# Editing a nanobody against a VOC family protein

The target is a VOC family protein from Ignavibacteria, possibly a single domain of it: MKNIKLLTSDSFEEVVAWYSKELGEFDVDHQEKGSQALWSKETDDGIFQAATITTIFAPAGKVAIILVKGKTGR

The starting binder is a nanobody: EVQLVESGGGLVQAGGSLRLFCAASGFTFGDSYDAWLRQAPGKRREWVALINTEGNTLYADSVKDRFTISRDNAKNTVSLQMNSLKPEDTAIYFCARFGIDEPILWGQGTQVTVSS

Here is the predicted structure of the unmutated complex.
């Protein structure tokens, strides 16, 4: 299973909207230092998936997208 | 071989503090993300805190302002300082590490129990 980091010049709102269509609703929080949206899911067979969308981990003018998938300790 | 081992869990009264540690062996720190997640009884594992390769941090809204993730590259450790603990924080806490081309690695978990 592979983890992915992407950087984009699209707006935070556009990126969240795009991933919400595929994954469902994110927990969105806007802070002084930037914005973040968090999503995670664990399947009944122990597959953990998470998506983090944030300006906080990104250079100015960019949004970072971090996708993680893996088994939960088998 | 890479191993993550959590420690520092235990029983604490509400309003108290606890510090968890995650020791990593078999690799050097560098370009990796480190995280803490938790799993409460009957619930799915959820995101608690994340620290990126540059040391920037993110927190779940439920722990914001109470928990602090830190990383000490010289000691090859990641820690979670937990203040103002609530019974809702009761869970097994897991540390995790991942890189862009590295699979996610999990510790075995440490139990934190917060009594009223």

The site spans several target strands and their loops. The binder's CDR2 gathers around target F57 and Q36, its CDR3 lies along target N3, K5 and V68, and framework residues L37, W47 and W106 meet target F48. Numbering is sequential along each chain, with no antibody scheme.

All structures and outcomes here are computed, not measured. Each mutant is built on and compared with the template, the best design so far.

## I100H

Is it true that I100H changes binding very little? No, predicted binding deteriorates. The template's I100, in CDR3, rests against target K5, whereas the histidine mutant cannot be placed reliably. Lysine's hydrocarbon stem may suit an aliphatic neighbour better than a polar ring.

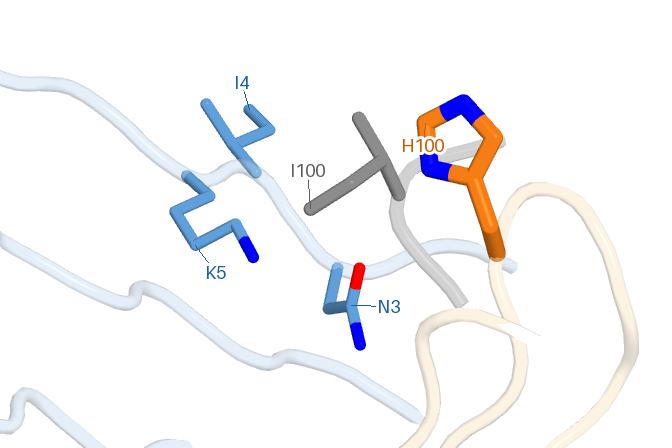
I100H near target N3, I4 and K5, with the old side chain gray, the new one orange and target residues blue. The close-ups each come from a single predicted structure, whose polar contacts are dashed; some don't hold up in repeat predictions, and the text doesn't count them.

## P103I

How does P103I affect binding? The prediction is impaired binding, with no dependable pose. P103 only grazes target N3, so contacts explain little. Proline restricts the backbone and may help hold CDR3 in shape.

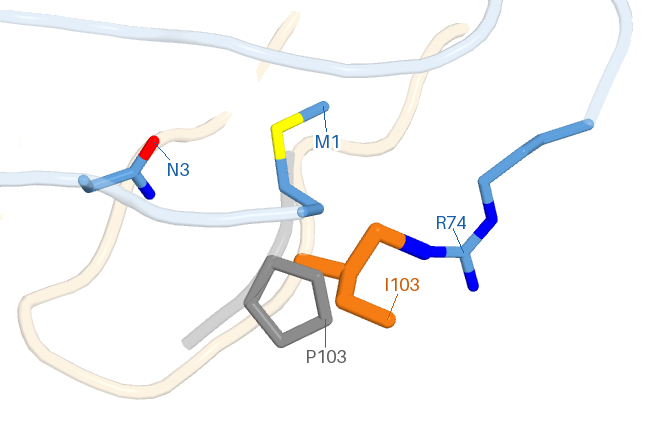
P103I with target M1, N3 and R74.

## L50T, N56A, T57I and L58D

Do these CDR2 edits improve, impair or maintain binding? They likely impair it, and the pose becomes uncertain. In the template, L50, N56 and L58 all touch target F57, while T57's backbone hydrogen-bonds to target K33. Smaller side chains and an aspartate plausibly suit this greasy patch poorly, though no single edit can be blamed.

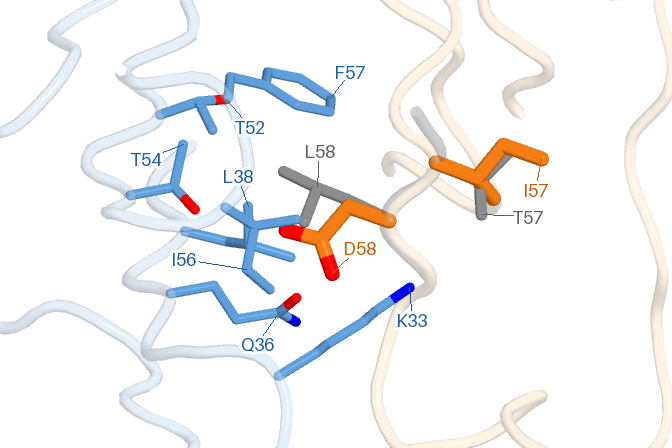
L58D and T57I, laid onto the template's pose, near target K33, Q36, I56 and F57.

## Y33V and G99K

Would Y33V with G99K make a poorer binder? Yes, a poorer one is predicted, without a settled pose. Y33, in CDR1, covers target F57 and I66, and G99's backbone bonds to target N3. Valine may fall short of that patch, or lysine may be unwelcome near target K5.

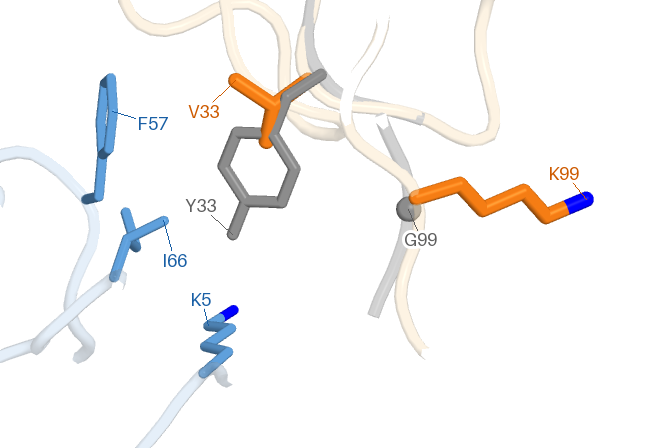
Y33V and G99K, laid onto the template's pose, with target K5, F57 and I66.

## L58I

Does L58I leave binding much as it was? No, predicted binding improves, and this becomes the template. Isoleucine keeps leucine's contacts with target Q36, I56 and F57 but drops target T54, while binder F98 leaves target N3. The contacts don't explain the gain, though isoleucine's branching near the backbone favors an extended strand.

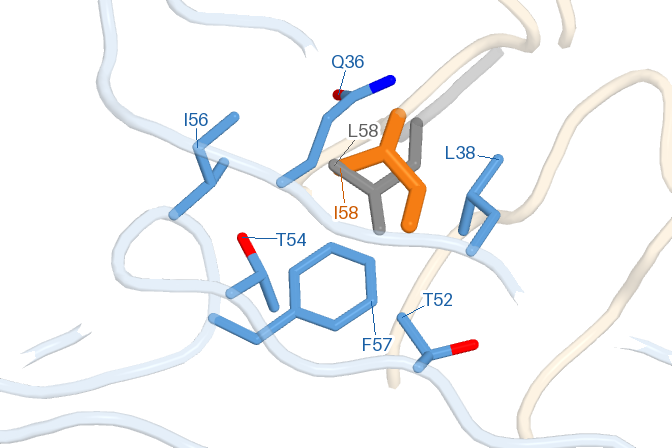
L58I among target Q36, L38, T54, I56 and F57.

## D101G

What does D101G do to binding? Modelled binding is about unchanged, so the template keeps D101. This CDR3 aspartate only brushes target K2, while glycine makes a backbone-to-backbone hydrogen bond with target N3. Elsewhere, I58 gains target L38 and T54, and R45 replaces W47 against target F48, with no clear net benefit.

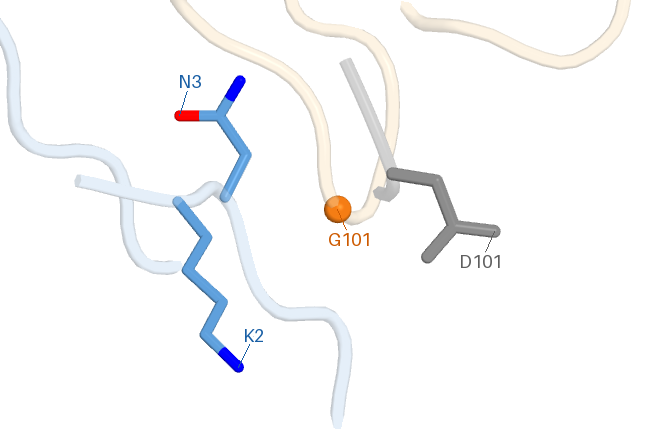
D101G beside target K2 and N3.

## L50M, T57W, G99A and D101G

Is binding better, worse or similar with these edits? It is predicted to be far better, and all are carried forward. Flexible M50 keeps leucine's contact with target F57 and also reaches target I66. T57 only skims the template's interface, but W57 lies against target K33 and bonds to it through its backbone. A99 keeps, and G101 adds, a backbone bond to target N3.

Binder D31 also gains a salt bridge, and Y33 a hydrogen bond, with target K5. Since D101G alone made little difference, the other edits probably matter, but their shares are unknown.

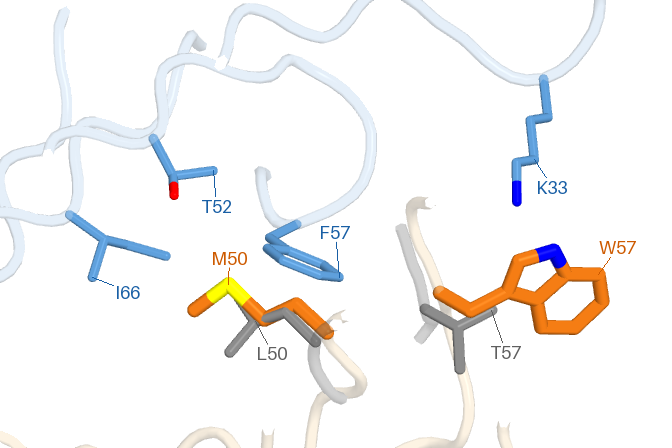
T57W and L50M with target K33, T52, F57 and I66.

## I58F, Y59H and A99D

Would this trio weaken the binder? Yes, according to the prediction. F58 adds target L38 and T52 to isoleucine's contacts, H59 adds a backbone bond to target Q31, and D99 keeps the bond to target N3. However, framework residues R45 and W47 lose hydrogen bonds to target E42 and W39, and R45 leaves target F48. Local gains may come at the cost of fit elsewhere.

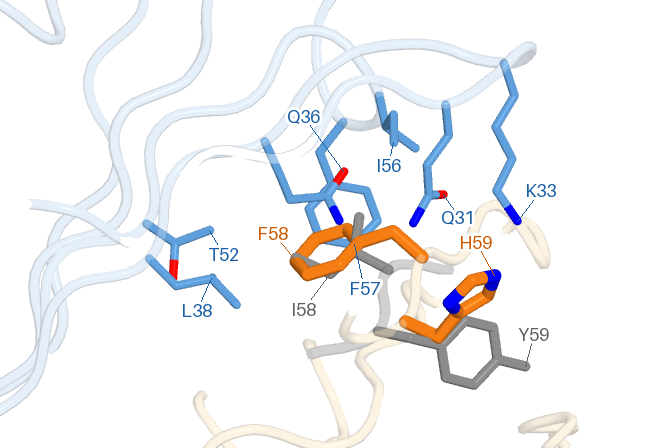
I58F and Y59H near target Q31, Q36, L38, T52 and F57.

## F98W and E102Y

Is it true that this pair matters little? No, predicted binding deteriorates sharply, and the placement is unreliable. The template's F98 sits against target V68, and E102's backbone bonds to target N3. Larger rings may crowd CDR3 out of position, though either edit could be responsible.

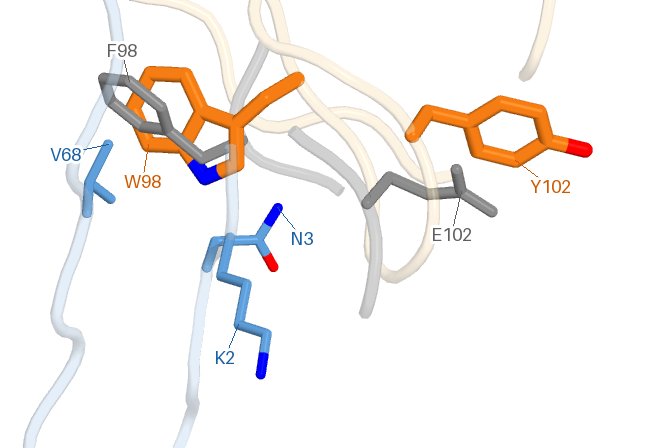
E102Y and F98W with target K2, N3 and V68.

## S32Y

How does binding respond to S32Y? It is computed to be about the same, and the template stays. Neither serine nor tyrosine at this CDR1 position touches the target consistently, which probably explains the tolerance.

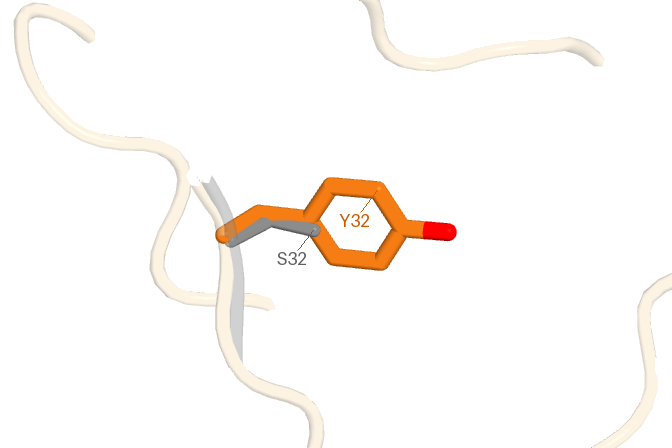
S32Y, with no target residue close enough to draw.

## Y33W, I58T, R97Y and A99G

Do these edits help, hurt or preserve binding? They likely hurt it badly, leaving no trustworthy pose. Tryptophan lacks the hydroxyl that Y33 offers target K5, and threonine gives target I56 and F57 less hydrocarbon than I58 does. R97 scarcely meets target N3, while A99 bonds to it through the backbone. The causes cannot be separated.

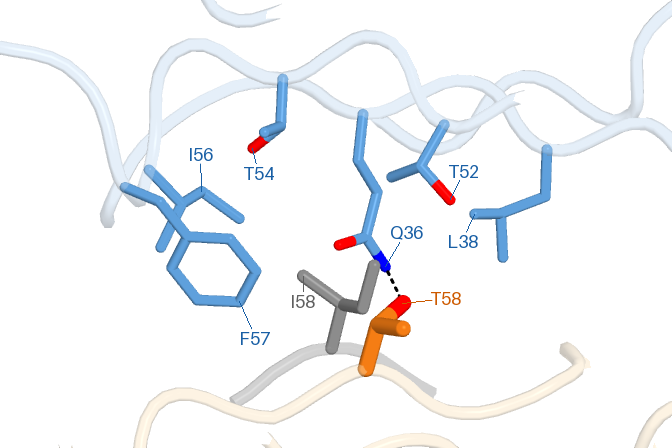
I58T among target Q36, L38, T54, I56 and F57.

## S32Y, T53Y and N56D

Would these edits give a poorer binder? No, a better one is predicted, and it becomes the template. Positions 32 and 53 make no lasting target contact before or after, and D56 touches target F57 as asparagine did. S32Y alone was neutral, which points toward the CDR2 edits, but the contacts reveal no mechanism.

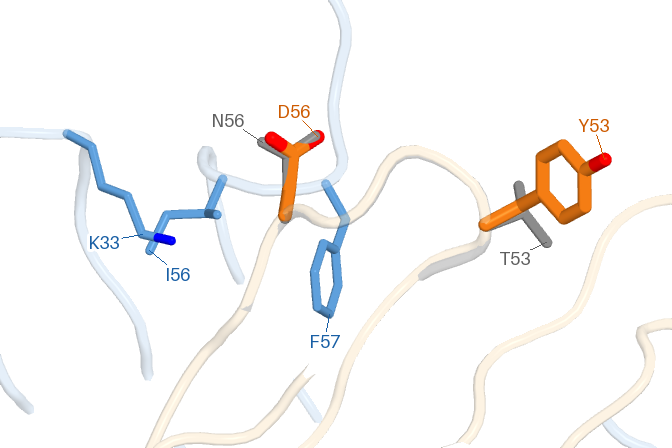
N56D and T53Y with target K33, I56 and F57.

## I58V

Does I58V make little difference? No, modelled binding deteriorates. Valine touches the same target residues, Q36, I56 and F57, with one carbon fewer. It shares isoleucine's branching, so the position seems to need the extra length too.

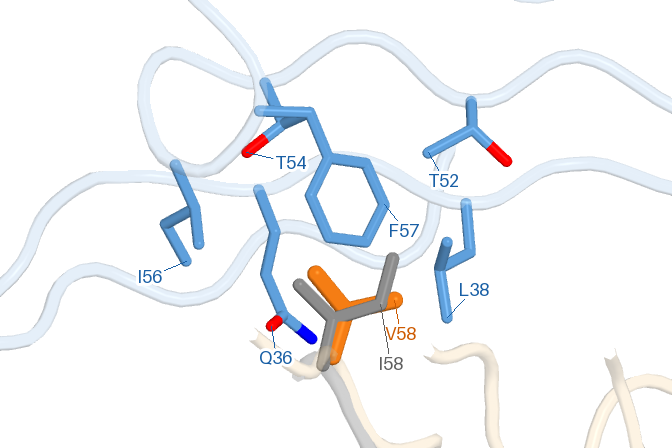
I58V among target Q36, L38, T54, I56 and F57.

## Y33N

What happens to binding with Y33N? It is predicted to be severely impaired, with no convincing pose. Y33 hydrogen-bonds to target K5 and lies against K5, F57 and I66. Asparagine can hydrogen-bond too, but probably lacks the reach and flat surface to do both jobs.

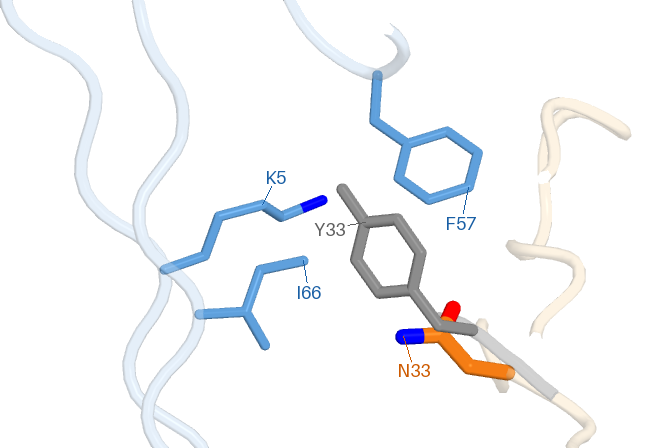
Y33N with target K5, F57 and I66.

## D56I and G101E

Do these edits raise, lower or maintain affinity? They likely lower it greatly. I56 still touches target F57, and E101 keeps the backbone bond to target N3. Elsewhere, R45 swaps its backbone bond to target E42 for a salt bridge, W47 loses its bond to target W39, and M50 leaves target T52. The binder may be seated less well, though neither edit is isolated.

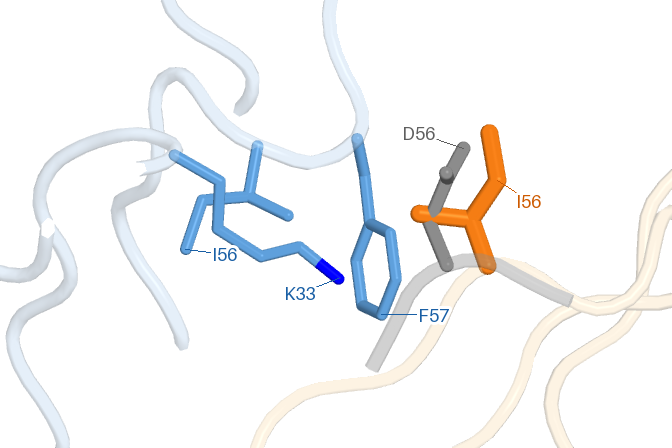
D56I near target K33, I56 and F57.

## D31K, I58Y, F98W and A99G

Would this combination bind more poorly? Yes, far more poorly by prediction, and its pose is in doubt. D31K puts a like charge where a salt bridge to target K5 stood. Y58 and W98 add bulk where the template meets target F57 and V68, and G99 may loosen the backbone that bonds to target N3. Any of these could contribute.

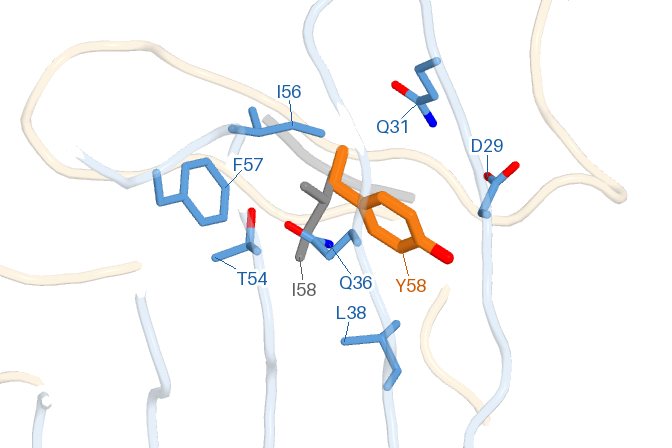
I58Y near target Q31, Q36, L38, I56 and F57.

## Y59L and G101D

Is binding nearly the same with Y59L and G101D? No, predicted binding improves, and both are kept. L59 preserves tyrosine's backbone bond to target Q36, and the restored D101 preserves glycine's to target N3, so the contacts leave the gain unexplained. The earlier swap at 101 was neutral, hinting at Y59L, but that was on a different template.

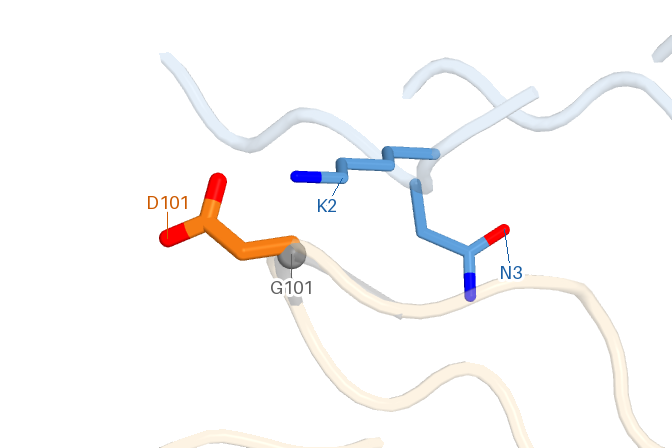
G101D beside target K2 and N3.

## What this target wants

The best design carries S32Y, L50M, T53Y, N56D, T57W, L58I, Y59L and G99A. It has a confidently modelled interface and is predicted to bind far better than the start.

Its sequence is: EVQLVESGGGLVQAGGSLRLFCAASGFTFGDYYDAWLRQAPGKRREWVAMINYEGDWILADSVKDRFTISRDNAKNTVSLQMNSLKPEDTAIYFCARFAIDEPILWGQGTQVTVSS

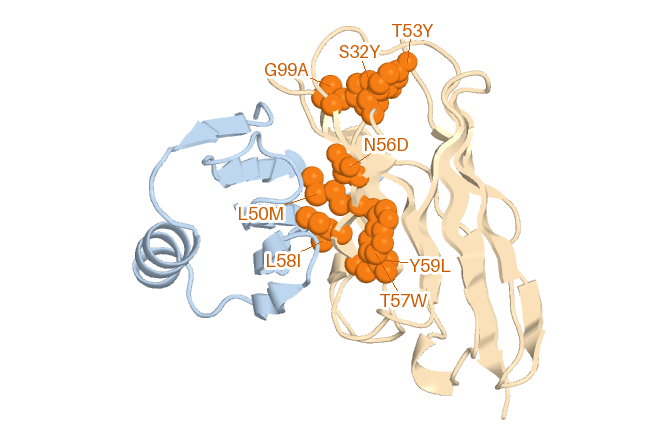
The final complex, with the target pale blue, the binder pale orange and side chains that differ from the start as orange spheres.

The predictions favor close hydrophobic cover around target F57. The firmest evidence supports tyrosine at binder position 33, where it also bonds to target K5, and isoleucine at 58, which beats both leucine and valine. M50, W57 and D56 belong to favored combinations, without individual proof.

Around target K5, the favored design offers acidic D31 and aliphatic I100. Its CDR3 holds target N3 through backbone bonds, with P103 retained and F98 against target V68. Framework residues L37, R45 and W106 cover target F48, while W47 meets target L38 and A50.

The predictions argue against shrinking binder residues 33 or 58, histidine at 100 and isoleucine at 103. Polar or aromatic residues at 58, tryptophan at 98 and charges at 99 appear only in poorer combinations, so they are suspects rather than established causes.